The starting design was a 63-residue minibinder against a NADAR domain-containing protein. All structures and binding outcomes here were computed, and none was measured experimentally.

Target: MKETKDFVFFWGKQDVFSNFYYSPFKHQGQLFNWSEQAVMYRKAKLFGADKIAMQIMRAQTPEECKQLGRSRQIPFDDKVWQENREKVYLEVLFDKFSNPKLKSILLKTGSKTLAEASPFDKIWGIGIDCNHPDATNPSKWRGLNLLGKTLEKVRETVTEME

Starting design: QHDYFDLSPAKVAKNERVLARVIAKLAAARRAGDSPAIRKLTSRLEALVLLISVYLEKYRARQ

The predicted pose of the binder on its target:
């Protein structure tokens, strides 16, 4: 995790903002070890893939959760997922960051821009690493940073919890 | 142990008052054509709606 005056860059499962970060939390009555597990469970349930959802609950790593969520056995509709995924991420990450320790870390970022500095992910990340000269210039990012934007919304929502 | 939500009537009433205030401010910003304020208040409104819906879900689960 790299913090500047106006930015917090994260990438990798050691960063609390990563979907691969280990931190047990309750979401809709179920206990999850990773936000990736909860998101993939919600995806499997959205498409009626109950057997895959059960396998996700038994997963031993966040990588396994991701693999299961990409299973061709899920009757996946990309348009339906695109219409739902931001709401799913918001709800999951809100519950994750309701943990007082994680909430404190999120709130200490103040009003800084949160950015997933993944050189590979152009949807959820900025598409460049945190040491790239353009990292602090959002107009030059190569990705949408949807994860960072979602975390900023969660930060606003947990602030309203007081 | 993993339930960090204050479901007291006082907290629910506070959330409702804050929501009403944000709705009023958004209406005023729209009348003024204040695009930055409209964007900021819309974002806050979405956050409050999420918060309240989660509180309702948690409340029902405890009953």
């Amino acid at each position: 995790m790299k913090e500047t005056k106006d930015f917090v860059f994260f990438w990798g499962k050691q960063d609390v903002f990563s979907n691969f970060y280990y931190s047990p939390f309750k979401h809709q009555g179920q206990l999850f070890n990773w936000s990736e597990q909860a998101v993939m469970y919600r995806k499997a349930k959205l498409f009626g893939a109950d057997k895959i959802a059960m396998q996700i609950m038994r997963a031993q790593t966040p990588e396994e959760c991701k693999q299961l969520g990409r299973s061709r056995q899920i009757p996946f509709d990309d348009k339906v997922w695109q219409e739902n995924r931001e709401k799913v991420y918001l709800e999951v990450l809100f519950d994750k960051f309701s943990n007082p320790k994680l909430k404190s870390i999120l709130l200490k970022t103040g009003s800084k821009t949160l950015a997933e500095a993944s050189p590979f992910d152009k949807i959820w990340g900025i598409g460049i690493d945190c040491n790239h000269p353009d990292a602090t210039n959002p107009s030059k990012w190569r990705g949408l940073n949807l994860l960072g934007k979602t975390l900023e919304k969660v930060r606003e929502t947990v602030t309203e919890m007081e | 142990q993993h339930d960090y939500f204050d479901l007291s009537p006082a907290k629910v009433a506070k959330n409702e008052r804050v929501l009403a205030r944000v709705i009023a401010k958004l209406a005023a910003a729209r009348r003024a054509g204040d695009s930055p304020a409209i964007r900021k208040l819309t974002s806050r409104l979405e956050a409050l709606v999420l918060l309240i819906s989660v509180y309702l879900e948690k409340y029902r689960a405890r009953q």

The binder's second helix lay across the target's helices, with A47, L50, L51 and V54 covering a patch formed by target L90, F94, T157 and M161. Binder R44, E46 and K58 made salt bridges to target E160, K153 and D95, respectively. The binder's N-terminal loop reached target P24, L31 and S98 to P100, while its first helix touched target M161.

## Positions 14 and 43

The first mutant combined K to E at position 14 with S to N at position 43. K14 had grazed target E162, and S43 had hydrogen-bonded to target E156. The pair was predicted to bind worse, and the starting design remained the parent sequence. No reliable pose emerged. A glutamate near acidic E162 may have been repelled, but neither swap was tested alone.

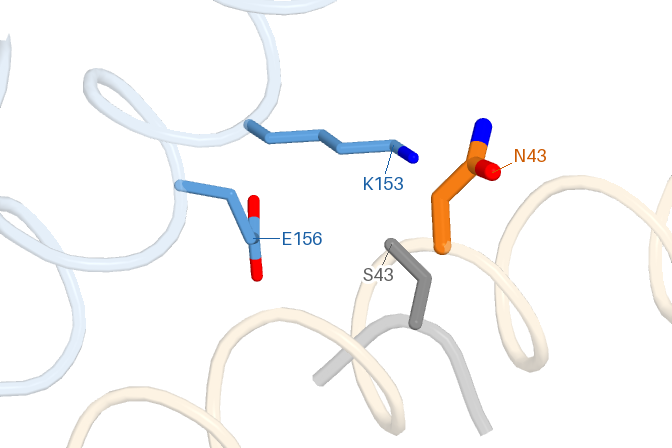
S to N at position 43 beside target K153 and E156, with the old side chain gray, the new one orange and target residues blue. Throughout, dashed lines are the polar contacts of just the one model drawn; the text goes by what most predictions agree on, which may be fewer bonds.

## Position 2

H to Y at position 2 replaced a loop residue resting against target P24 and L31. This mutant ranked higher and became the parent sequence. Tyrosine kept those contacts and added target F25, suggesting that its larger ring covered this nonpolar patch more fully.

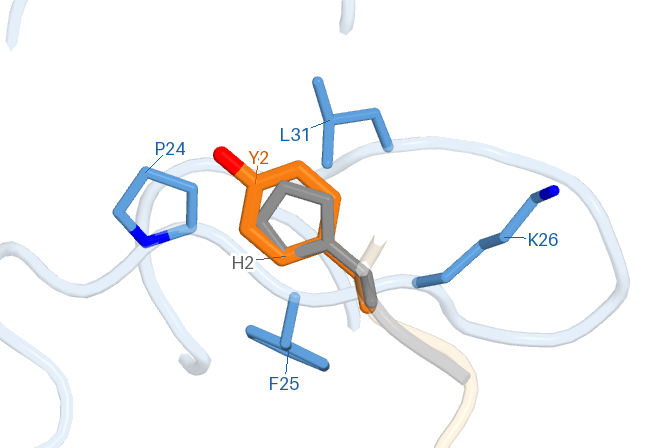
H to Y at position 2, with target P24, F25, K26 and L31.

## Position 11

K to M at position 11 removed a lysine hydrogen-bonded to the backbone of target M161. The swap was expected to hurt greatly and was dropped. The mutant could not be placed with confidence, plausibly because methionine matches lysine's reach but has no amino group to donate that bond.

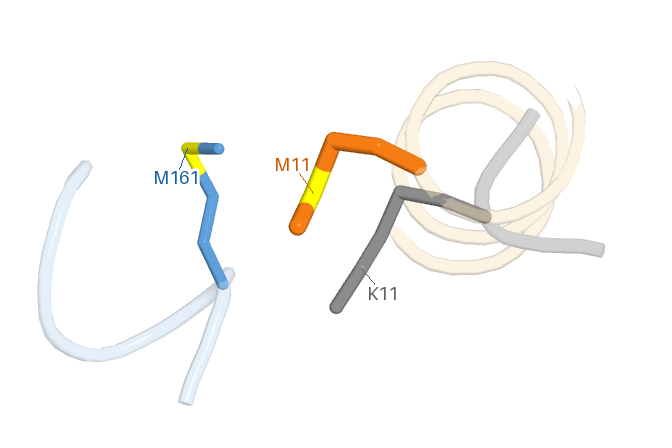
K to M at position 11, with target M161.

## Positions 3 and 34

Next came D to E at position 3 and D to N at position 34, where neither aspartate had a consistent target contact. Predicted binding improved greatly, and both swaps entered the parent sequence. E3 lay against target K26, perhaps helped by its extra length, while N34 made no lasting contact.

The binder also shifted. Its F5 traded target M161 for D95, K14 gained hydrogen bonds to the backbone of target E160 and M161, and S43 and R44 lost theirs to target E156. This mutant alone could not apportion the credit between the swaps.

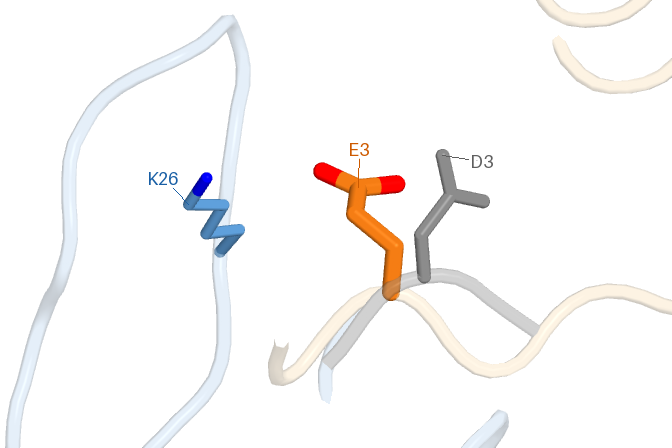
D to E at position 3, with target K26.

## Position 18

V to I at position 18 enlarged a first-helix residue that only brushed target E160. The mutant ranked far lower and was discarded. Isoleucine made equally little contact, but the binder moved, separating F5 from target D95 and S98 and breaking K14's bond to target E160. The local contacts did not explain this movement.

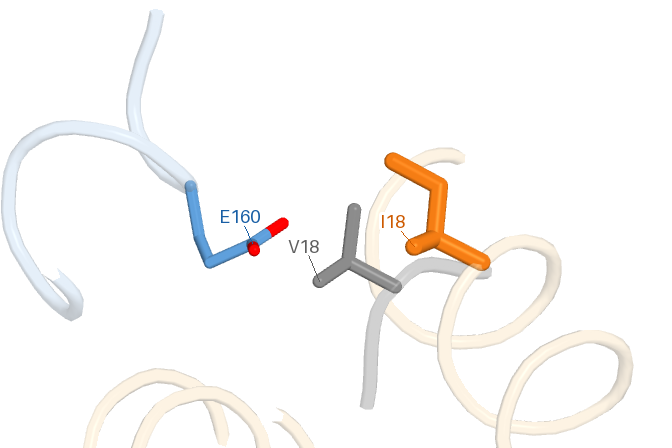
V to I at position 18, with target E160.

## Positions 2 and 11

Y to L at position 2 accompanied K to F at position 11. Y2 had covered target P24, F25 and L31 and shared a backbone hydrogen bond with target K26, while K11 had bonded to target M161. Together they were predicted to impair binding severely and were rejected. No dependable pose was found. Like methionine, phenylalanine could not supply lysine's bond, although losing the tyrosine ring may also have mattered.

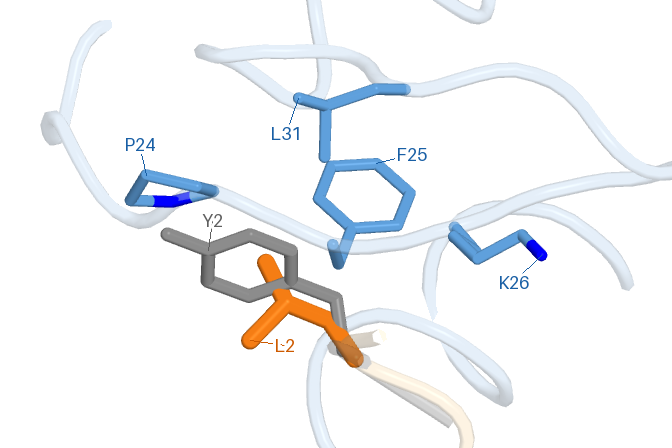
Y to L at position 2, with target P24, F25, K26 and L31.

## Positions 50 and 51

This mutant carried L to Q at position 50 and L to M at position 51. L50 had touched target K87 and L90, and L51 had nestled among target L90, E91, F94, V154 and T157. It was predicted to bind much worse, so both leucines stayed. Its placement was uncertain, and either glutamine's polarity or methionine's flexibility could have disturbed this largely hydrophobic center.

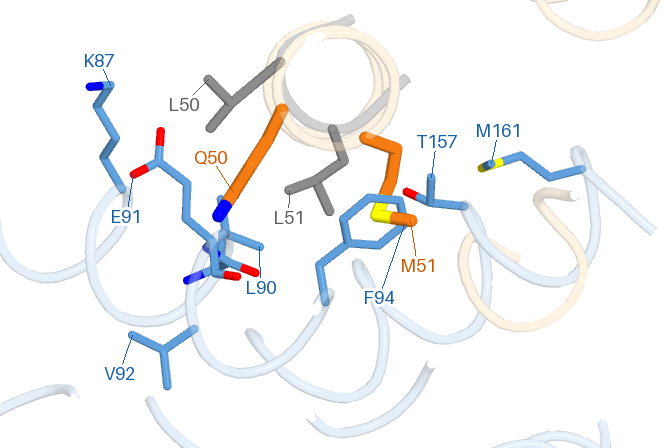
L to Q at position 50 and L to M at position 51, overlaid on the parent pose near target K87, L90, F94 and T157.

## Position 48

L to F at position 48 altered a side chain lying against target E156 and T157. The swap ranked far lower and was not kept. Phenylalanine retained only T157, and binder K14 lost its bond to target E160, suggesting that the rigid ring fitted poorly.

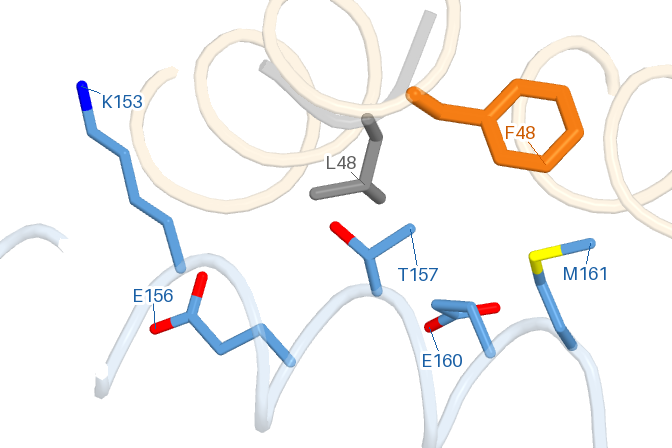
L to F at position 48, with target E156, T157 and E160.

## Position 3

E to H at position 3 replaced the glutamate beside target K26. Binding was predicted to be much worse, and E3 stayed. The model settled on no convincing pose. Histidine lacks the negative charge and long, flexible reach that may have suited the lysine.

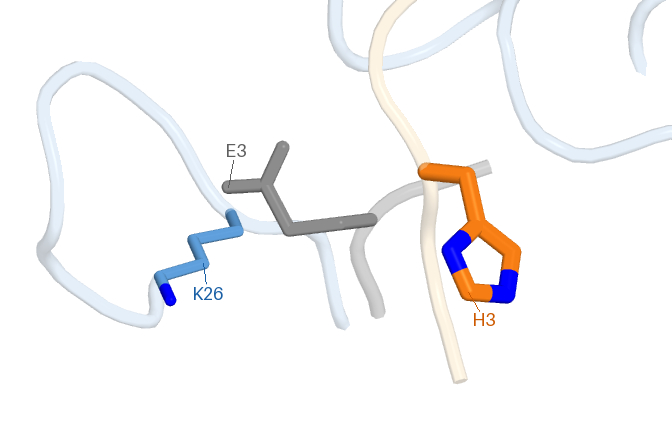
E to H at position 3, with target K26.

## Position 58

K to N at position 58 changed the salt-bridge partner of target D95. It was expected to hurt substantially and was set aside. Asparagine still hydrogen-bonded to D95, but a short neutral amide was probably a poor substitute for a charge pair. Farther away, binder Y2 left target P24 and L31, and E3 left target K26.

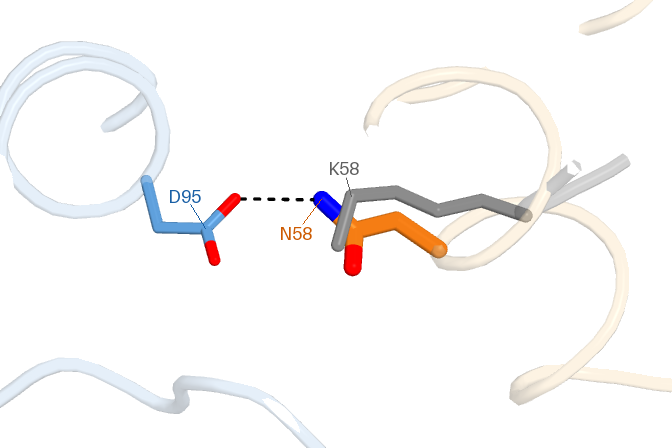
K to N at position 58, with target D95.

## Position 48 again

L to I at position 48 rearranged the side chain touching target E156 and T157 without changing its size. This mutant ranked far below the parent sequence, which was retained. Isoleucine met target E160 instead, and the binder shifted, losing E3's contact and some of F5's. Together with the phenylalanine result, this suggested that leucine's shape mattered beyond its hydrophobicity.

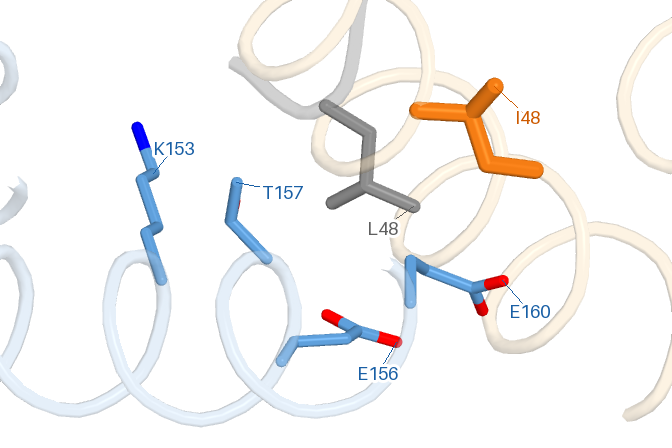
L to I at position 48, with target E156, T157 and E160.

## Positions 4 and 51

Y to I at position 4 was paired with L to F at position 51. Y4 had rested on target S98, N99 and P100, and L51 had filled the hollow beside target F94. The combination was predicted to impair binding sharply and was dropped. With no trustworthy pose, lost ring contact at position 4 could not be distinguished from crowding at position 51.

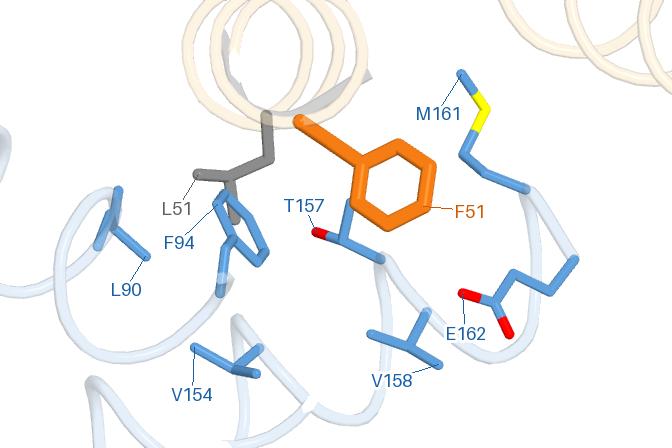
L to F at position 51, with target L90, F94, V154 and T157.

## Positions 3 and 55

E to I at position 3 came with Y to H at position 55. E3 had adjoined target K26, and Y55 had leaned on target F94 and M161. The mutant ranked much lower and was discarded. Its pose was unresolved. Either the missing charge near K26 or the smaller, more polar ring at position 55 could have been responsible.

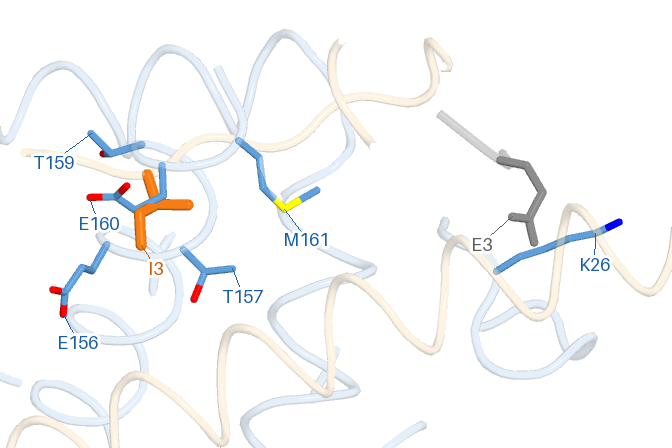
E to I at position 3, overlaid on the parent pose, with target residues including K26, E160 and M161.

## Position 3 again

E to D at position 3 restored the original residue in place of the glutamate touching target K26, leaving N34 intact. The reversal was expected to hurt badly, so E3 remained. Aspartate still touched K26, but binder K14 lost its bonds to target E160 and M161. Charge alone thus seemed insufficient, and glutamate's length probably drove much of the earlier gain.

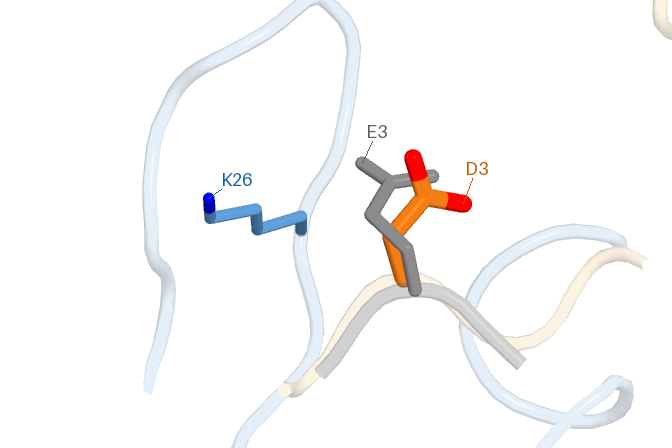
E to D at position 3, with target K26.

## Position 51

L to W at position 51 enlarged the residue enclosed by target L90, E91, F94, V154 and T157. The mutant was predicted to bind far worse and was rejected. Tryptophan reached target M161 but lost L90, E91 and V154, as though too bulky to seat in the hollow. Binder K14 lost its bonds to target E160 and M161, and E3 approached the like-charged target D95.

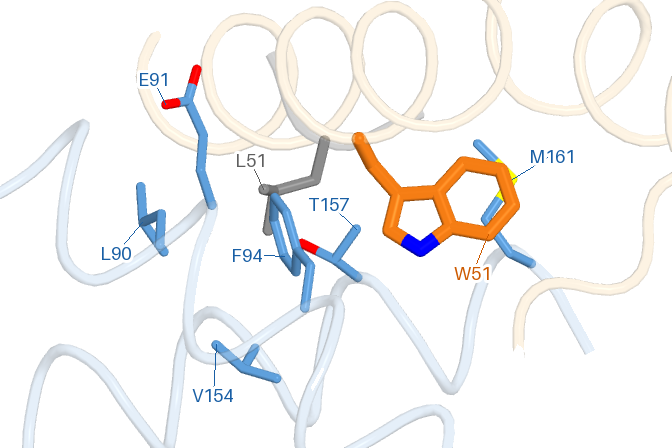
L to W at position 51, with target L90, E91, F94, V154, T157 and M161.

## Position 5

F to H at position 5 changed the ring lying against target F94, D95 and S98. It ranked far lower and was not adopted. Histidine gained hydrogen bonds to D95 and S98, but binder E3 lost its contact and K14 lost bonds to target E160 and M161. A nonpolar ring apparently held the overall arrangement better.

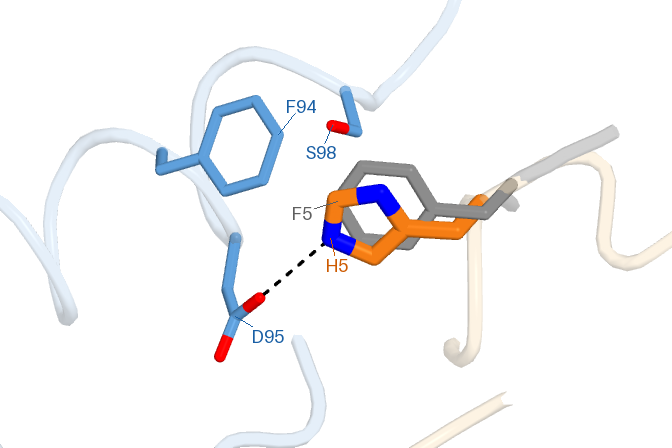
F to H at position 5, with target F94, D95 and S98.

## What the predictions favored

The best design carried H to Y at position 2, D to E at position 3 and D to N at position 34. It ranked far above the start, with a confidently modelled interface.

Final design: QYEYFDLSPAKVAKNERVLARVIAKLAAARRAGNSPAIRKLTSRLEALVLLISVYLEKYRARQ

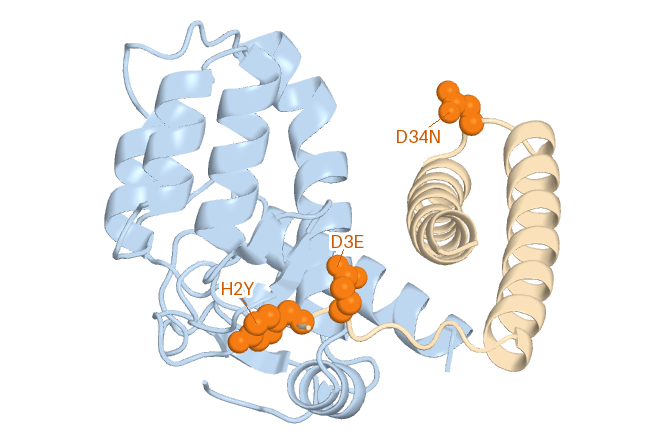
The final complex, with the target pale blue, the binder pale orange and side chains differing from the start as orange spheres.

At the center, the predictions favored leucine at binder position 48 against target E156 and T157, and at position 51 beside target L90 and F94. In the loop, they favored tyrosine at position 2, glutamate at position 3 and phenylalanine at position 5. Around the edge, they favored lysines: K11 bonding to the target backbone at M161, and K58 pairing with target D95. Binder Y4, K14, L50 and Y55 also carried contacts, but were changed only in pairs.

The predictions argued against aromatic bulk at positions 48 and 51, isoleucine at positions 18 and 48, a shorter acid at position 3, and neutral replacements for K11 or K58. Extra local hydrogen bonds were not expected to help when contacts elsewhere were lost.